Client: My target is a core-binding (CB) domain-containing protein from Pseudomonadota, possibly just one domain of it.

Target sequence: MTKQRLLDQVRDRIRTLHYSIRTEQAYVGWIKRFILYNNKKHPKDMGKLEIEAFLTHLAVKRNVSAGTQNQALNSILFLYRQVLNKGGRGVRSP

Starting design, an 87-residue minibinder: MDLKELLLELFRSLASFFESSLTPKEKKQVDRLLQSFEAEASSTGPESDSDILRIYAKFNRKLIKIIRRARERERERERERERERER

This is the structural model for those sequences.
């Protein structure tokens, strides 16, 4: 699945849940940055280590506030819980 | 990976990354924050994602404040080194 098709699925899910356009823009923006930070690897092939690395990078290199980092975290959690769990196969326990 | 474990590991990762920039007092403060986060997280039930996110936000706000102070000290040291090179 390409990055662009995934982002369209995110937008569609956000709209289905009746979230605001401001929330849609923020979530899509954070998810795009997360994917780009990890060399365009598809999120289904990423996990805890990639999420930790990205959020740590925001605090370390971008000096973002705690609130901004939490917005990024919530956007990434939305991706895995609402889009990938519903639009793709679930992640199995080891 | 459950959300509680992800957030605990994220907190530990941030604290570890900045450890060398912290004073001994700040290191103790961060250790206490982690211990408190672990304790409050352990008291949440299995259906408590909103609770664990709220708890994480509380402790992460405190951690990020400590990290920002350490970064400001590093910036001031860098400015001082630049002034010394210009003499």
């Amino acid at each position: 699945m390409t990055k662009q098709r995934l982002l369209d699925q995110v937008r569609d899910r956000i709209r289905t849940l009746h979230y605001s356009i401001r929330t849609e823009q923020a979530y899509v923006g954070w998810i795009k940055r997360f994917i780009l930070y990890n060399n365009k690897k598809h999120p289904k092939d990423m996990g805890k280590l990639e999420i930790e690395a990205f959020l740590t990078h925001l605090a370390v290199k971008r000096n973002v506030s705690a609130g901004t980092q939490n917005q990024a975290l919530n956007s990434i959690l939305f991706l895995y819980r609402q889009v990938l769990n519903k639009g793709g196969r679930g992640v199995r326990s080891p | 990976m459950d959300l509680k474990e992800l957030l605990l590991e994220l907190f530990r990762s941030l604290a570890s990354f900045f450890e060398s920039s912290l004073t001994p007092k700040e290191k103790k403060q961060v250790d206490r924050l982690l211990q408190s986060f672990e304790a409050e997280a352990s008291s949440t039930g299995p259906e408590s994602d909103s609770d664990i996110l709220r708890i994480y936000a509380k402790f992460n706000r405190k951690l990020i404040k400590i990290i920002r102070r350490a970064r400001e000290r590093e910036r001031e040291r860098e400015r001082e080194r630049e002034r010394e090179r210009e003499r």

How does the binder sit?

Consultant: Every structure and outcome here is computed, with no binding measurements behind it. The binder lays its first and third helices against a largely helical surface. On helix 1, L3, L6, L7, L10, L14, F17 and F18 cover target K48, I51, E52, L55, T56, V60, L73 and L77. On helix 3, D49 forms a salt bridge with target R81, Y56 and I64 rest on target L73 and A66, and N60, R68 and R71 hydrogen-bond to the target.

Client: The first mutant is E9S/D31A. Binder E9 lies near the like-charged target E52, while D31, on helix 2, has no steady target contact. What does the pair do to predicted affinity?

Consultant: It raises it greatly, making this the current lead. S9 hydrogen-bonds to target E52, and A31 stays out of contact. Trading repulsion for a hydrogen bond is the likely reason, though neither substitution is tested alone.

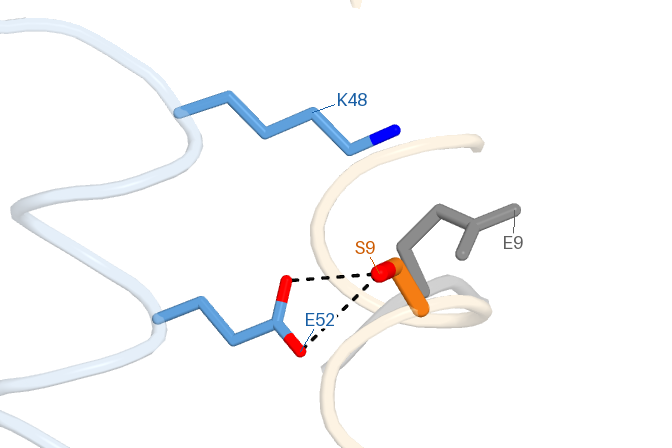
E9S beside target K48 and E52, with the old side chain gray, the new one orange and target residues blue. Throughout, dashed lines are the polar contacts of just the one model drawn; only those that persist from model to model count as bonds in the text.

Client: Binder L6 packs against target K48 and I51. What's the predicted binding outcome of L6H?

Consultant: A large reduction, with no reliable placement of the binder. Histidine's flat, polar ring probably makes a poor replacement for leucine against I51 and the hydrocarbon stem of K48.

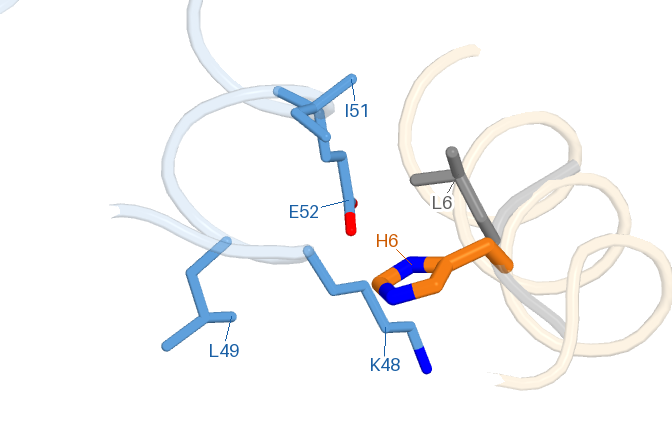
L6H overlaid on the earlier design's pose, with target K48, L49, I51 and E52.

Client: Binder L7 rests on target L73, and L10 on target E52, L55 and T56. Does L7K/L10F undermine what the current lead does well?

Consultant: Yes, severely in the prediction, and again no dependable pose emerges. Lysine may bring a charge onto a greasy patch, and phenylalanine may crowd its site. Either could be responsible.

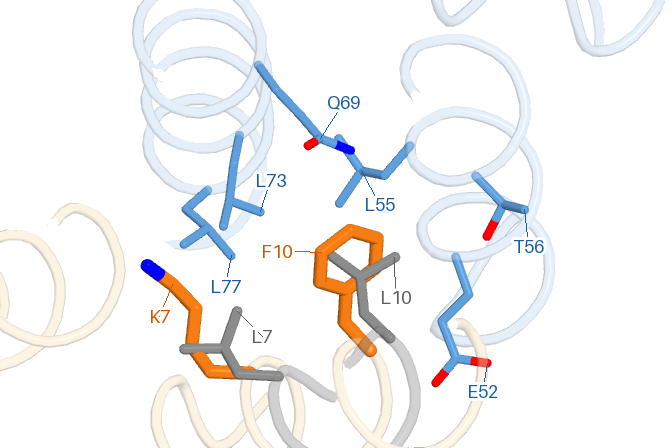
L7K/L10F with target E52, L55, T56, Q69, L73 and L77.

Client: On helix 3, Y56 hydrogen-bonds to target Q69 and leans on target L73, while R68 grazes target N63, V64 and S65. Is Y56R/R68N expected to bind less well than the current lead?

Consultant: Yes, less well. R56 keeps the L73 contact but bonds to target N70 in place of Q69. N68 only brushes the target, and binder R71 loses its hydrogen bond to target N63. The new bond apparently cannot offset these changes, though the blame can't be divided.

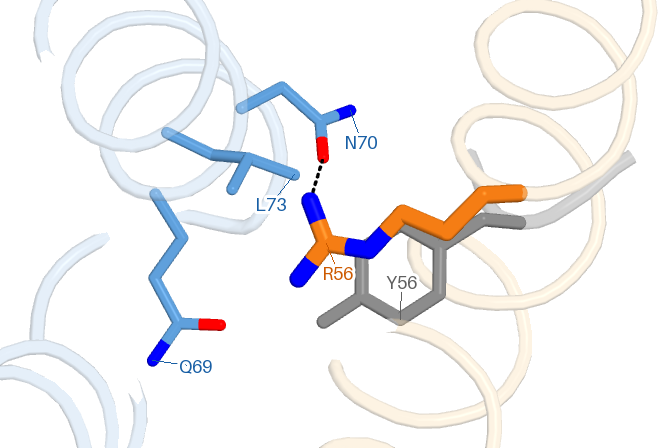
Y56R with target Q69, N70 and L73.

Client: Binder I64, also on helix 3, sits against target A66. Is the target predicted to be bound less tightly after I64M?

Consultant: No, more tightly, and this mutant becomes the current lead. M64 keeps A66 and also reaches target A59. Methionine is longer and unbranched, which probably lets it fill the space between the alanines.

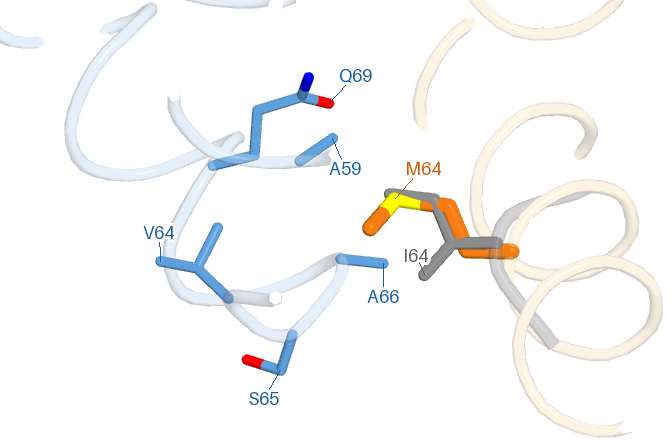
I64M with target A59, V64, S65, A66 and Q69.

Client: M1, at the binder's tip, lies on target I51 and Y80. Say whether M1Q hurts or helps predicted binding.

Consultant: It hurts. Q1 finds no steady contact, and binder F17 slips off target T56. Glutamine is about as long as methionine, but its polar amide seems ill suited to this hydrophobic spot.

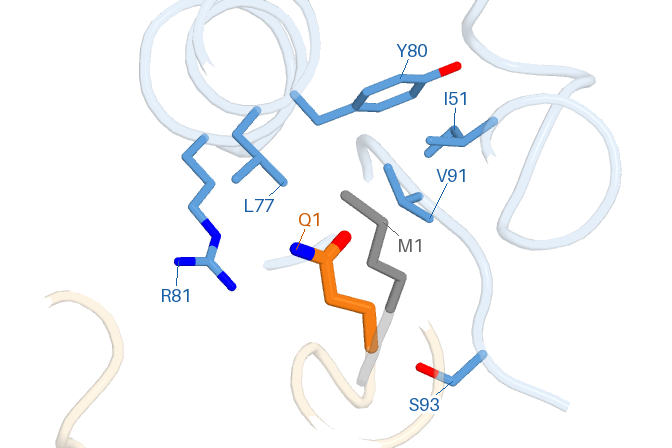
M1Q with target I51, L77, Y80, R81, V91 and S93.

Client: Binder L6 now touches target K48, I51 and E52, and S9 hydrogen-bonds to E52. What does L6I/S9T do to computed affinity?

Consultant: It reduces it. I6 keeps K48 and I51 but loses E52, and T9 rests against K48 and E52 without the hydrogen bond. Binder E5 gains contact with target K48, while M1 leaves target I51 and F17 leaves target T56. Both new side chains branch close to the backbone, which may spoil the fit.

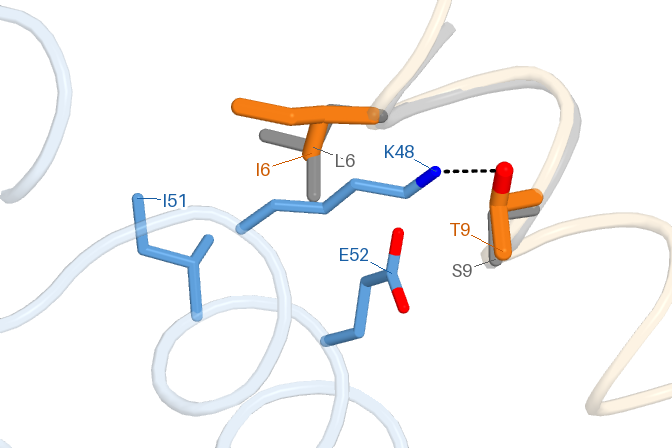
L6I/S9T with target K48, I51 and E52.

Client: Binder L3 and L7 lie against target L77 and L73, respectively. What's the modelled binding outcome of L3M/L7F?

Consultant: A steep reduction, with no trustworthy pose. Both replacements are hydrophobic, so shape may matter here as well as greasiness, but there are no contacts to show which one is at fault.

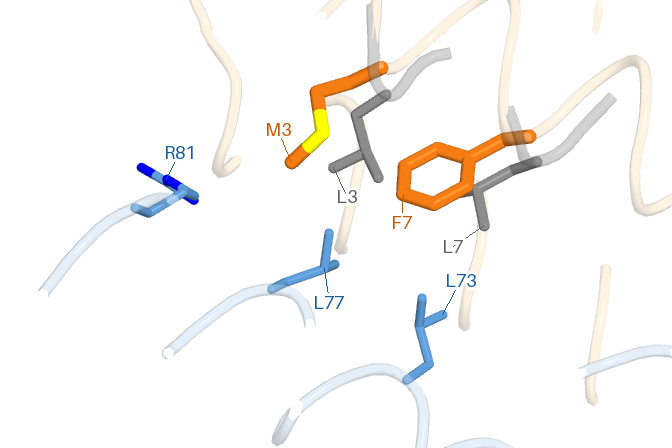
L3M/L7F with target L73, L77 and R81.

Client: Binder M64 spans target A59 and A66. R71 hydrogen-bonds to the backbone of target V60, and both bonds to and lies along target N63. Does M64I/R71V undermine the current lead?

Consultant: Yes, predicted binding falls sharply. I64 gives up A59, and V71 merely grazes V60. Binder S13 gains a hydrogen bond to target E52, but L10 and F17 leave target T56, and L53 leaves target L73. Reversing the earlier gain at 64 probably costs something, and valine cannot supply arginine's hydrogen bonds.

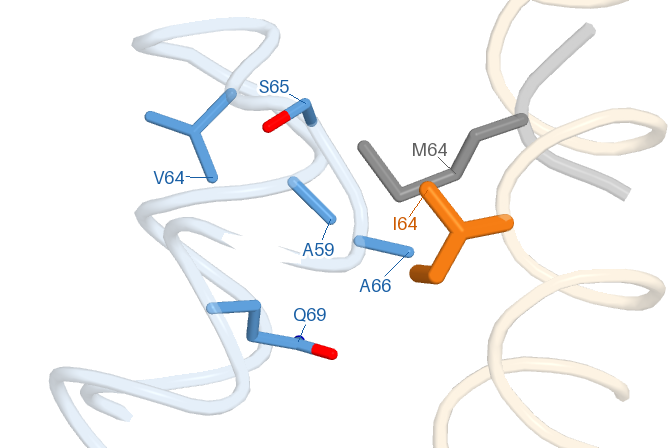
M64I with target A59, V64, S65, A66 and Q69.

Client: Take R71M alone, at that same arginine bonded to target V60 and N63. Is it expected to bind less well than the current lead?

Consultant: Yes, far less well. M71 has no steady target contact. Binder S13 again bonds to target E52, but L10, L53 and Y56 lose their hold on target T56, L73 and Q69, respectively. Like valine, methionine lacks arginine's hydrogen-bond donors, which suggests that this polar anchor steadies the wider interface.

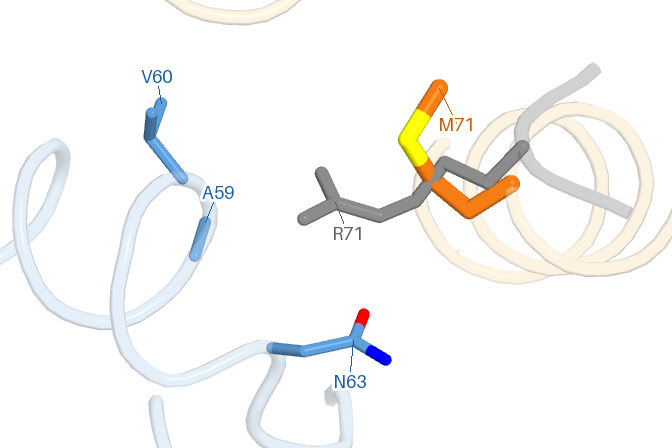
R71M with target A59, V60 and N63.

Client: Binder L7 meets target L73, and L10 meets target L55 and T56. Is the target predicted to be bound less tightly after L7F/L10A?

Consultant: Yes, much less tightly. F7 covers target L73 and L77, but A10 hardly reaches target E52 and L55. Binder L3, S13 and N60 gain contacts with target R81, E52 and N70, while L53 loses target L73 and Y56 its bond to target Q69. Alanine may leave a hollow, and the ring may displace its neighbors. F7 also appears in an earlier poor mutant, though never alone.

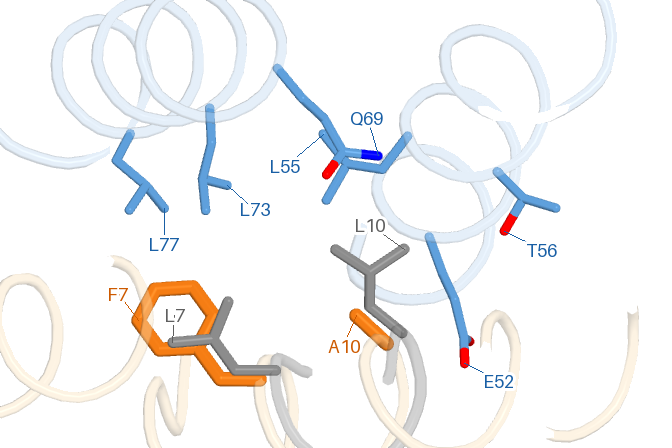
L7F/L10A with target E52, L55, T56, Q69, L73 and L77.

Client: Back to binder L6, against target K48, I51 and E52. Say whether L6R hurts or helps predicted binding.

Consultant: It hurts badly, leaving no credible pose. Arginine could in principle pair with E52, but it would also bring a positive charge near K48. Taken with the histidine and isoleucine mutants, this suggests the site favors leucine's nonpolar character and perhaps its shape.

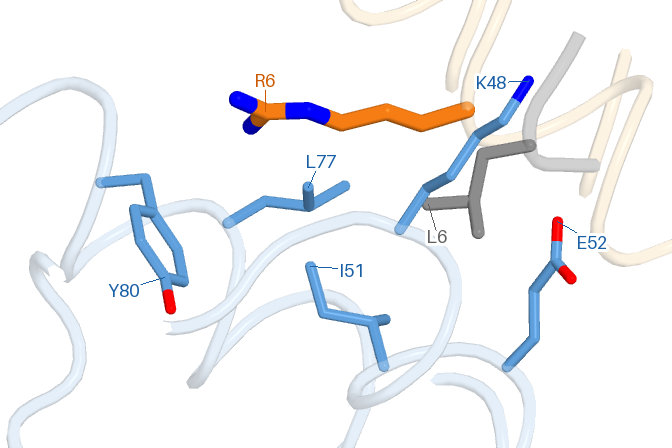
L6R with target K48, I51, E52, L77 and Y80.

Client: Binder R61, on helix 3, only skims target A66. What does R61Y do to predicted affinity?

Consultant: It leaves it about the same, so the substitution isn't kept. Y61 settles against A66, while binder F17 loses target T56. These may cancel, or this peripheral position may simply matter little.

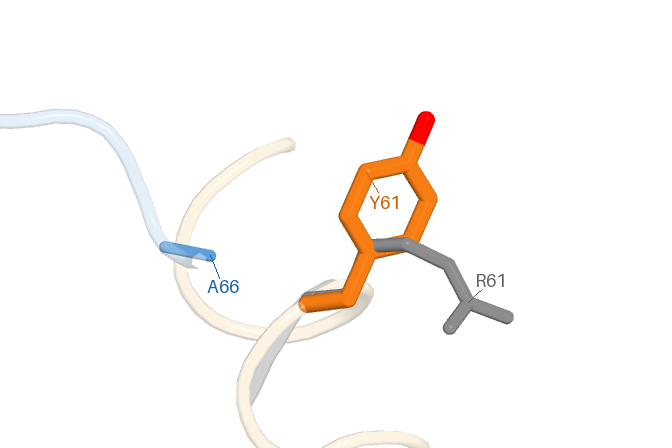
R61Y with target A66.

Client: Binder F17 covers target T56 and V60, and L53, on helix 3, covers target L73 and L77. What's the computed binding outcome of F17V/L53Y?

Consultant: A large reduction. V17 retains only V60. Y53 keeps L73 and trades L77 for contact and a hydrogen bond with target N74. Binder L10 also loses target T56, and Y56 its bond to target Q69. The lost packing probably outweighs the new bond, though neither substitution is isolated.

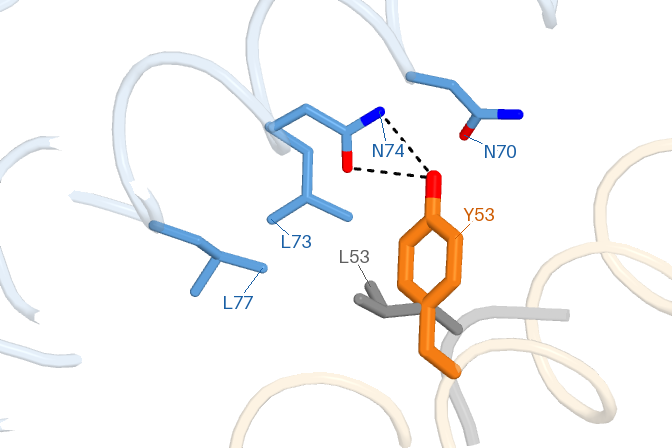
L53Y with target N70, L73, N74 and L77.

Client: Binder L14 rests on target T56, and R68 just brushes target S65. Does L14F/R68L undermine the current lead?

Consultant: Yes, predicted binding weakens. F14 spreads over target L55, T56 and A59, while L68 has no steady contact. Binder L6, L10 and Y56 lose target K48, T56 and Q69, respectively. The ring may gain its contacts at its neighbors' expense, but removing R68 could also matter, since both mutants lacking it fare worse.

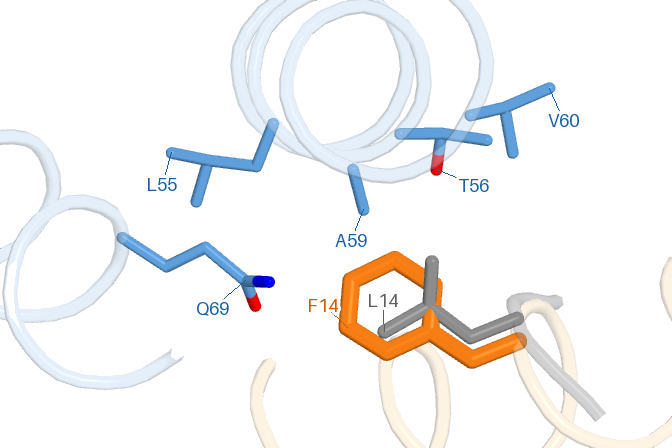
L14F with target L55, T56, A59, V60 and Q69.

Client: Binder S13, on helix 1, lightly touches target E52 and T56, and I67, on helix 3, has no steady target contact. Is S13R/I67A expected to bind less well than the current lead?

Consultant: No, it is predicted to bind better, and it becomes the current lead. R13 lies against E52 and T56, while A67 stays out of contact. Binder E47 gains a salt bridge with target R92, though R71 loses its bond to the target V60 backbone. Arginine's reach and its positive charge near E52 plausibly help, but I67A may contribute too.

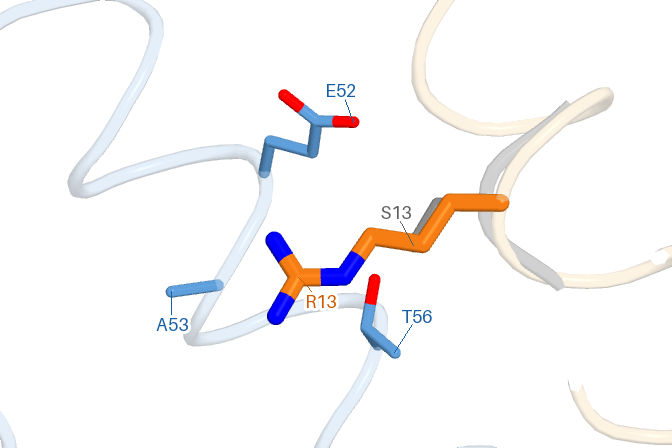
S13R with target E52, A53 and T56.

Client: Which design is best overall?

Consultant: That last one, carrying E9S/S13R/D31A/I64M/I67A. It has a confidently modelled interface and is predicted to bind far better than the start.

Final sequence: MDLKELLLSLFRRLASFFESSLTPKEKKQVARLLQSFEAEASSTGPESDSDILRIYAKFNRKLMKIARRARERERERERERERERER

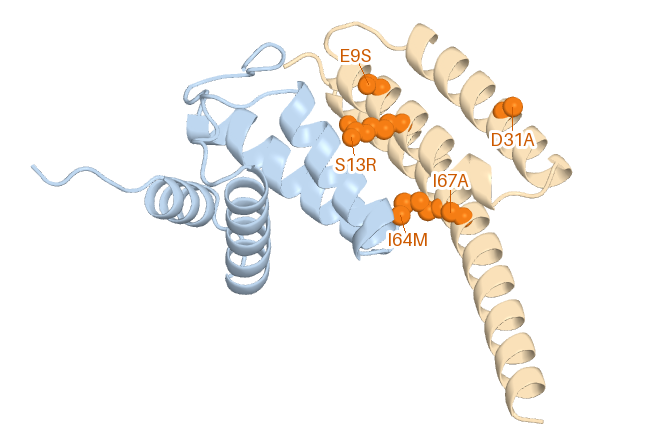
The whole final complex, with the target pale blue, the binder pale orange and side chains that differ from the start as orange spheres.

Client: So what does this target want from a binder?

Consultant: The predictions favor a closely fitted hydrophobic face with polar anchors at its edges. On the binder, that means methionine at 1 and leucine at 6 against target I51, leucines at 3, 7 and 53 against target L73 and L77, and L10, L14 and F17 along target L55, T56 and V60. The evidence is clearest at 1 and 6, since the others change only in pairs.

Beside target E52, they favor a small hydrogen-bonding serine at binder position 9 and arginine at 13, each introduced with a second substitution. On helix 3, they favor methionine at 64 between target A59 and A66, arginine at 71 bonding to target N63, and probably tyrosine at 56 by target Q69. Position 61 accepts arginine or tyrosine.

They argue against an acidic side chain facing target E52, polar residues at binder positions 1 and 6, and nonpolar ones at 71. Larger aromatic replacements within the leucine face also look risky, as their added contacts come with losses elsewhere.